User: The target is a rubrerythrin diiron-binding domain-containing protein from Clostridiaceae.

Target sequence: MAIQFDGSKLLQTIIRNEAKVAEFYSNLAAQMEEGKGKKIFESLAQDELKHEKIYTGLLNRLPDEGRLELTEDDASYIALLIETDIFSQSDDVLTKIQGKFSKEDALHIAEKIERDAILYINELKLLFPELAPDEINIVLAEEKKHLRMVLSKEADASVKLLGL

Starting minibinder: SIEEEIREQRRKIRRFVKDAKRYIRRAKREIDELFDRGDDDAADDLWDRVIDVEIEFRRRYKRMLVRLRRLEEAAQ

This is the structural model for those sequences.
């Protein structure tokens, strides 16, 4: 039940998503008044641009050009991750932030963004364990820090705990 | 049979979600207690560990959904 899988598609999706996340955080910051909140989203945007550059630099370092032999279940799982991420489900995520800012809505979107990023990183590490593991672990730690920061800022962080 | 496997997979998913929610609720109560005591460093450390666990729960849940989808497709 093994099939040929193009692992470069996962990395390409991650790169695209990091660029869109940076745009999301930058647009949020642009709508905010000067202050600590604006600087937080500006910092997040810069982190995601750094992550995009890191991942882009890995494209030509994929072992066997990213070719993998996976079970149908493993390949279907990766397809589900891509199918259900926030940027594949709706192009209107970026459109939403062009309208009136809602702190709760923005934080909810950021929460999903950061969880999806961590899921992608974990799969990338499993599929390509020798691909720049130190760099990828730094990105993972930064995305987990982002998620903690987002969860701490939600008005109901104690009420909407981790998908309950 | 495929139908039996579908029913078993659905039961596994329901039990897994129930157990995952129970863990998260318990963990949240501990985090809130640590913050209430002013032990912010311990609360943050527990938060980090709970995030790791929650991410693993989401990964397992999505893999269980993949298996269910494939069984349902095979039964068509």

All structures and binding outcomes discussed here are computed predictions, not measurements. What does Asp52Tyr/Arg63Ala do to the binder?

Model: The modelled interaction gets far weaker. In the starting design, Asp52 forms a salt bridge with target Lys144, while Arg63 pairs with target Asp74 and Glu123 and rests on Tyr77. Losing these charge pairs may explain the drop, but the mutant cannot be placed reliably, so its contacts are unknown. The starting sequence remains the working design.

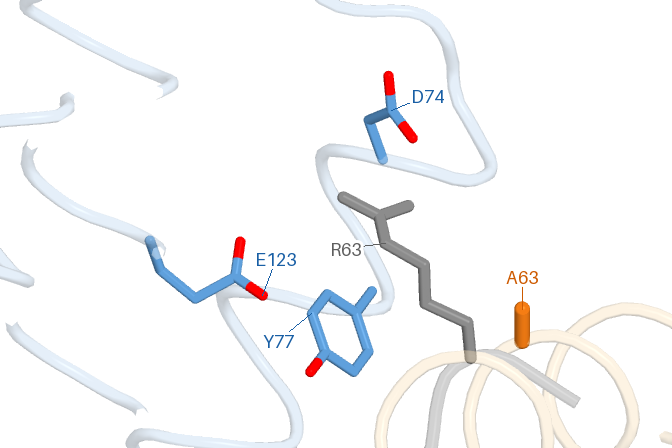
Arg63Ala near target Asp74, Tyr77 and Glu123, with the old side chain gray, the new one orange and target residues blue. The close-ups each come from a single predicted structure, whose polar contacts are dashed; a bond that most other predictions lack is treated as absent in the text.

User: What about Ile24Tyr/Asp52Tyr/Leu65Tyr?

Model: This mutant scores below the working design and is dropped. Tyr24 keeps isoleucine's contact with target Leu161 but loses Leu162, and Tyr52 trades the salt bridge to target Lys144 for a hydrogen bond and packing. Tyr65 meets target Leu80 more fully than leucine does, apparently without making up the difference.

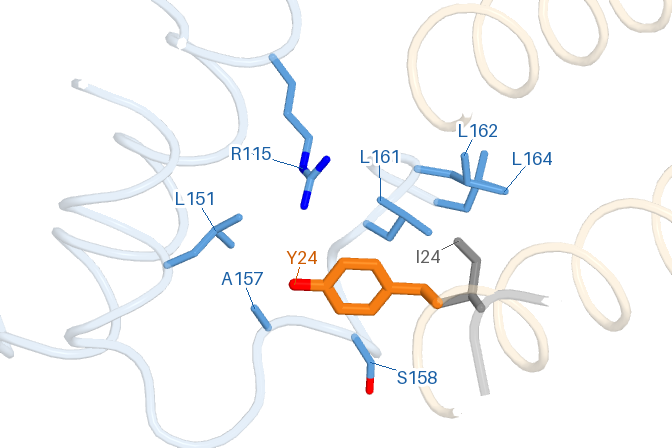
Ile24Tyr, with target residues including Leu161 and Leu162.

User: How does Asp52Leu/Ile55Leu fare?

Model: The predicted effect is negative, so neither is kept. Leu52 cannot pair with target Lys144 and only grazes it. Position 55 stays on target Ile118 but shifts from Arg115 to Leu119 and Asn122. The lost charge pair is a plausible cause, though the altered packing may also matter.

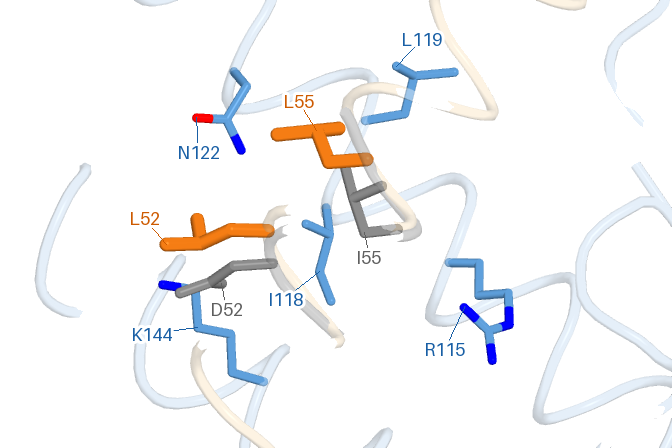
Asp52Leu and Ile55Leu among target Arg115, Ile118, Leu119, Asn122 and Lys144.

User: And Ile55Leu/Arg63Glu?

Model: The modelled interface deteriorates sharply, leaving no dependable placement, and the mutant is discarded. Glu63 would put a negative charge where arginine pairs with target Asp74 and Glu123. Since Ile55Leu also occurs in the previous, milder loss, repulsion at binder position 63 is the likelier explanation.

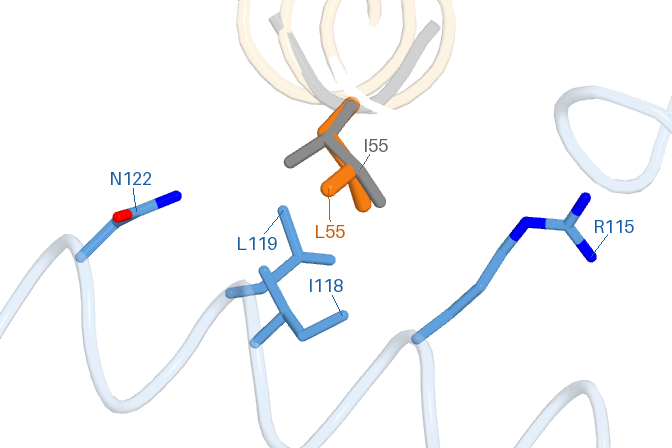
Ile55Leu beside target Arg115, Ile118, Leu119 and Asn122.

User: What happens with Arg58Leu/Arg63His?

Model: The modelled interaction gets stronger, and this becomes the working design. Binder Arg58 lies against target Arg115, another positive charge, whereas Leu58 makes a hydrophobic contact with target Leu119, which binder Ile55 now reaches too. His63 keeps target Tyr77 but gives up arginine's salt bridges. Relief of repulsion at 58 probably helps, although the mutations are not tested separately.

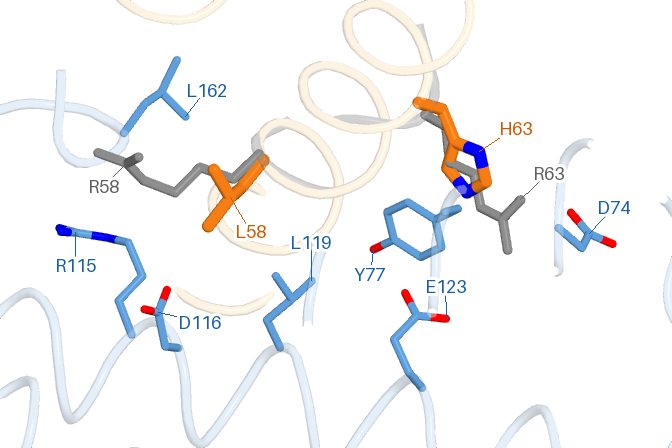
Arg58Leu and Arg63His, with target Asp74, Tyr77, Arg115, Leu119 and Glu123.

User: What does Asp48Ser/Glu54Ala/Arg70Gln do?

Model: It scores far below the working design and is set aside. The original side chains form salt bridges along the binder's second helix: Asp48 with target Lys144 and Arg148, Glu54 with target Arg115, and Arg70 with target Glu72 and Asp73. With all of them neutralized, no trustworthy arrangement emerges, and their contributions cannot be separated here.

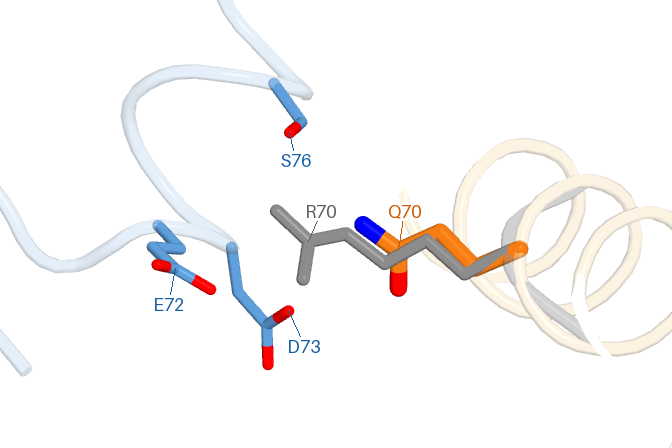
Arg70Gln near target Glu72, Asp73 and Ser76, with the mutant overlaid on the earlier design's placement.

User: How about Leu58Val/His63Arg/Arg70Ala?

Model: The predicted effect is neutral, so the working design stands. Val58 keeps target Leu119 and adds Arg115 and Leu162, and Arg63 regains the salt bridge to target Asp74. Ala70 loses arginine's hold on target Glu72, Asp73 and Ser76. Gains and losses may cancel, but binder Arg70 appears not to be essential.

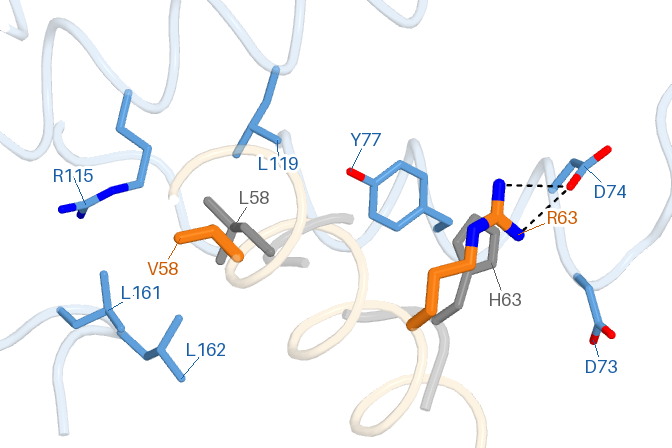
Leu58Val and His63Arg, with target Asp74, Tyr77, Arg115, Leu119 and Leu162.

User: And Glu54Arg/Arg70Val?

Model: The modelled interaction gets much weaker, and the mutant is dropped. The binder sits differently: instead of pairing with target Arg115, position 54 now pairs with Asp116 and hydrogen-bonds to Thr84, Tyr120 and the Leu81 backbone. Val70 has no lasting partner. Repulsion between binder Arg54 and target Arg115 may drive the move.

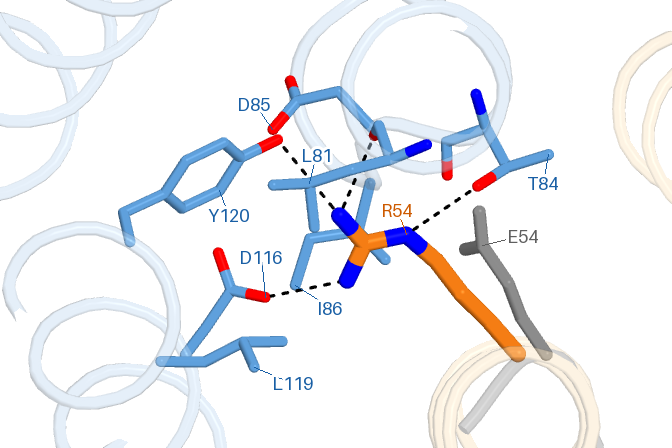
Glu54Arg near target Leu81, Thr84, Asp116 and Tyr120, with the old binder overlaid on the new placement.

User: What comes of Glu54Lys/Arg70Ser?

Model: The predicted effect is strongly negative, and neither is retained. The binder's placement is too uncertain to read contacts from, but Lys54 would again set a positive charge against target Arg115. Since an earlier mutant tolerates losing Arg70, these large drops point toward losing the binder's acid at 54.

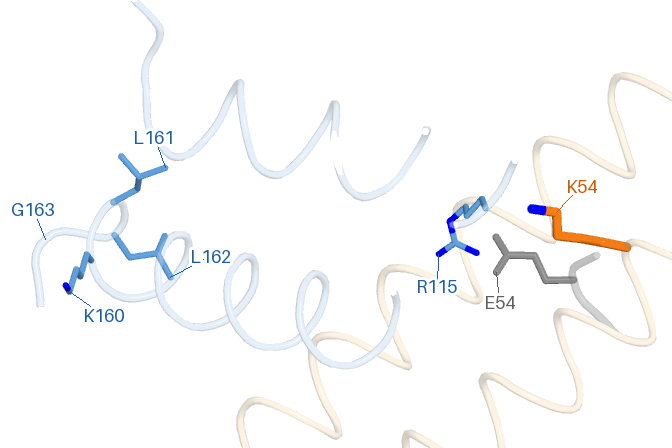
Glu54Lys, with target residues including Arg115 and Leu162.

User: How does Lys21Arg/Arg25Ala/Val66Met compare?

Model: It scores about level with the working design, which stays. Binder Lys21 and Arg25 both lean on target Leu161; after mutation, Arg21 hydrogen-bonds to the backbone of target Leu164 and Ala25 just brushes target Ser158. Met66 covers target Ser76, Tyr77 and Leu80 as valine does, so its extra length finds no new partner.

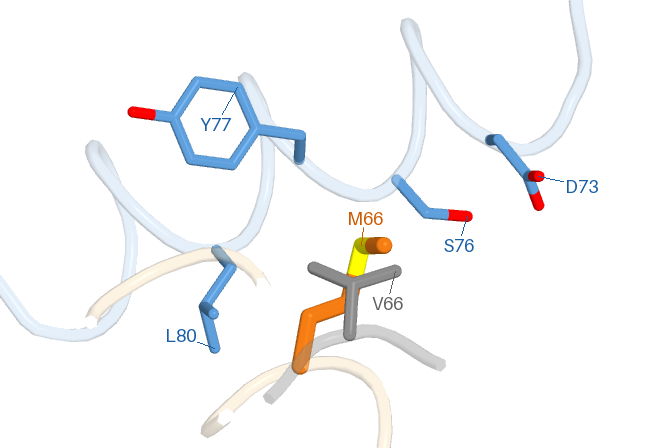
Val66Met beside target Asp73, Ser76, Tyr77 and Leu80.

User: What about Lys62Tyr/His63Arg?

Model: The modelled interface improves, and both enter the working design. Tyr62 keeps lysine's contacts with target Tyr77, Leu81 and Leu119 and adds Leu80; an aromatic ring plausibly suits this hydrophobic patch better than a charged side chain. Arg63 stays on target Tyr77 and restores the salt bridge to Asp74. Either mutation, or both, could account for the gain.

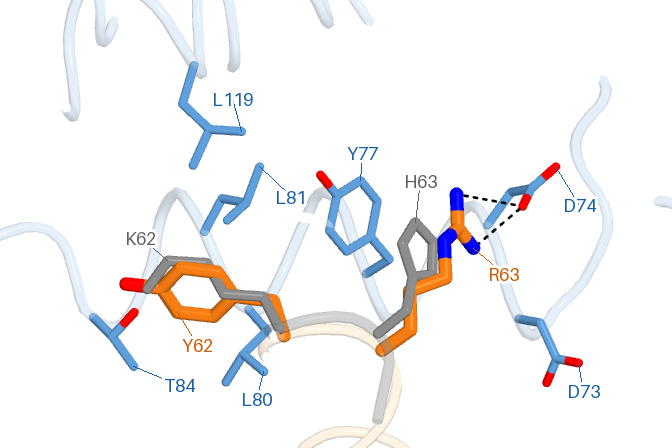
Lys62Tyr and His63Arg, with target Asp74, Tyr77, Leu80, Leu81 and Leu119.

User: What does Arg25Gly/Glu73Arg do?

Model: The modelled interaction is essentially unchanged, and the mutant is not adopted. Gly25 loses most of arginine's contact with target Leu161, suggesting that this contact matters little. Binder position 73 has no consistent partner on the target with either charge.

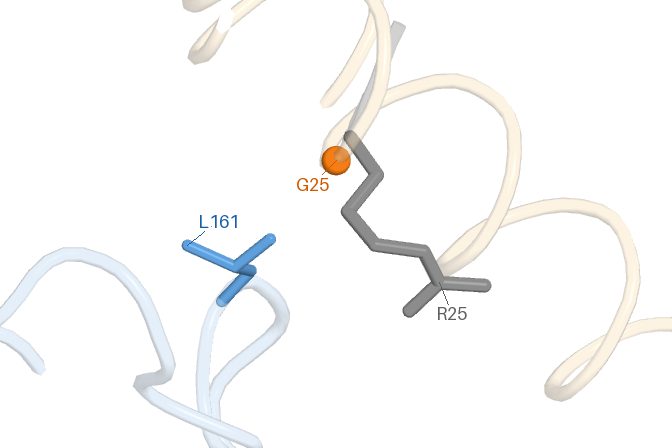
Arg25Gly beside target Leu161.

User: And Lys28Leu/Leu58Met?

Model: The predicted effect is about nil, so the working design is unaltered. Leu28 loses lysine's faint contact with target Leu151 and Leu161. Met58 keeps target Arg115 and Leu162 and extends to Leu164, while binder Ile55 comes off target Leu119. The packing seems to be redistributed without net benefit.

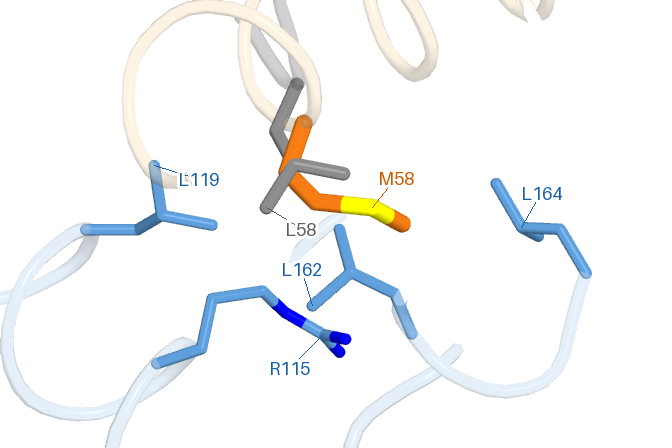
Leu58Met among target Arg115, Leu119, Leu162 and Leu164.

User: How does Arg25Ser/Tyr62Phe/Arg70His fare?

Model: It scores roughly the same and is not carried forward. Phe62 covers target Tyr77, Leu80, Leu81 and Leu119 just as tyrosine does, suggesting that the ring matters more than the hydroxyl. Ser25 leaves target Leu161, and His70 only skims target Asp73 and Ser76, where arginine makes firm polar contacts. Both positions again look tolerant.

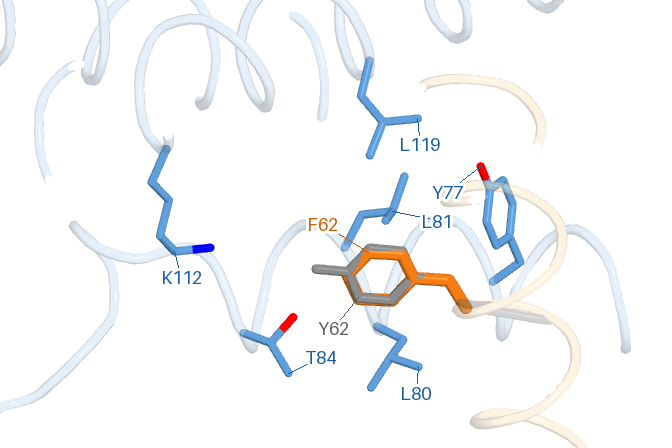
Tyr62Phe, with target Tyr77, Leu80, Leu81 and Leu119.

User: What happens with Glu3Leu/Trp47Ala/Leu58Arg?

Model: The modelled interface deteriorates, so the working design stays. Ala47 keeps target Arg148 but loses tryptophan's contact with Leu151. Arg58 pairs with target Asp116, yet leaves Leu162 and lies near the positive Lys112. Either mutation could be costly, while binder position 3 has no stable target contact before or after.

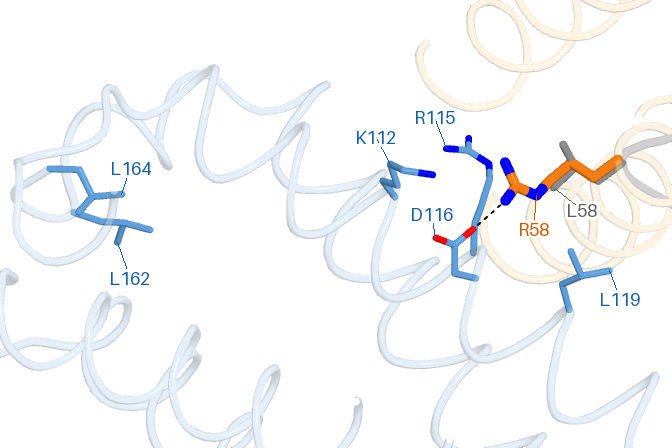
Leu58Arg, with target Lys112, Arg115, Asp116 and Leu162.

User: What about Trp47Asn/Leu58Phe/Tyr61Gln?

Model: This mutant scores below the working design and is dropped. Asn47 loses target Leu151, Phe58 keeps target Arg115 but loses Leu162, and Gln61 no longer reaches target Leu164. Replacing the aromatics at 47 and 61 with smaller polar side chains probably removes useful hydrophobic packing.

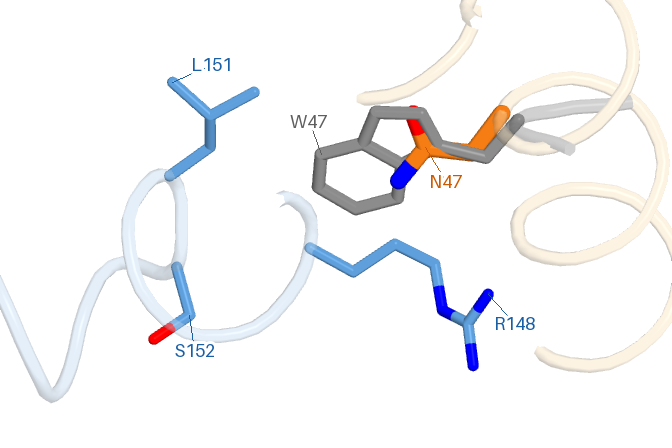
Trp47Asn beside target Arg148, Leu151 and Ser152.

User: And Lys28Leu/Glu54Asp/Arg70Lys?

Model: The predicted effect is positive, making this the working design. Asp54 preserves the salt bridge to target Arg115 and now nestles against that residue instead of Leu162. Lys70 retains only the salt bridge to target Asp73, and Leu28 lightly brushes target Val159. Nearby, binder Ile55 gains target Arg115, binder Leu58 gains target Leu119, and binder Tyr62 hydrogen-bonds to target Lys112. The shorter acid may let the helix settle more snugly, but its effect is not isolated.

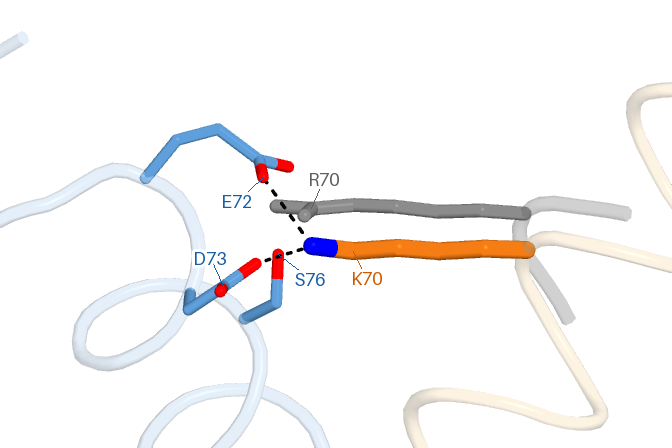
Arg70Lys near target Glu72, Asp73 and Ser76.

User: What does Leu58Phe/Arg59Asn do?

Model: The modelled interaction holds about steady, and the working design is kept. Phe58 retains target Arg115 and Leu162 but loses Leu119. Asn59 hydrogen-bonds to target Tyr77, replacing arginine's packing against Tyr77 and Leu119 and its salt bridge to Glu123. The contacts do not explain why these losses cost so little.

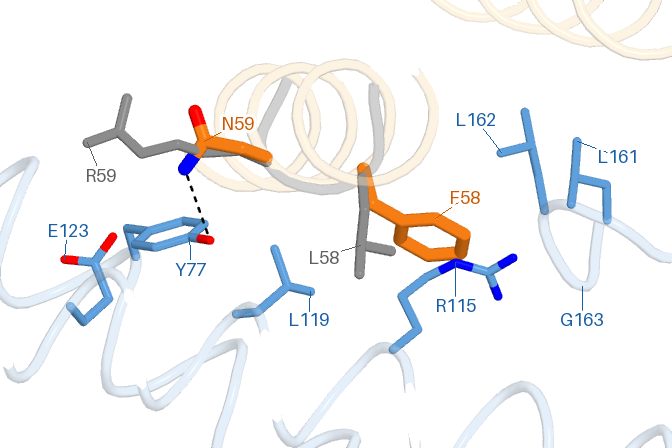
Leu58Phe and Arg59Asn, with target Tyr77, Arg115, Leu119, Glu123 and Leu162.

User: Which design is best overall, and what does this target want from a binder?

Model: The best carries Lys28Leu/Glu54Asp/Arg58Leu/Lys62Tyr/Arg70Lys. It scores far above the starting design, and its interface is predicted with confidence.

Final sequence: SIEEEIREQRRKIRRFVKDAKRYIRRALREIDELFDRGDDDAADDLWDRVIDVDIEFLRRYYRMLVRLRKLEEAAQ

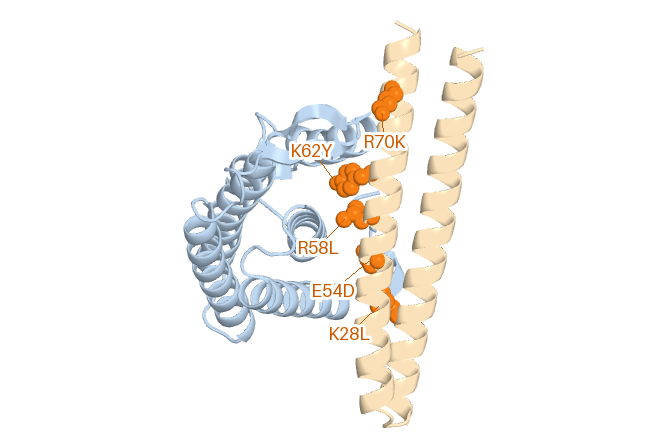
The whole final complex, with the target pale blue, the binder pale orange and side chains that differ from the start as orange spheres.

The predictions favor an interface carried mainly by the binder's second helix, with a hydrophobic middle and matched charges around it. They prefer an aromatic ring at 62, tyrosine or phenylalanine, against target Tyr77, Leu80, Leu81 and Leu119. At 58 they prefer a nonpolar side chain near target Arg115, Leu119 and Leu162: the best design has leucine, and valine, methionine and phenylalanine each appear in mutants with no net change.

The clearest predicted charge preference is for an acid at binder position 54, facing target Arg115. Arginine at 63 suits target Asp74 and Tyr77, with histidine also tolerated. The predictions further support keeping Trp47 on target Leu151, Asp52 on target Lys144, Ile55 on target Ile118 and Tyr61 on target Leu164. Binder positions 25 and 70 appear forgiving.

They disfavor losing or reversing the charge at 54, alanine or glutamate at 63, arginine at 58, and smaller replacements for Trp47. Because every mutant combines mutations, each of these preferences is an inference.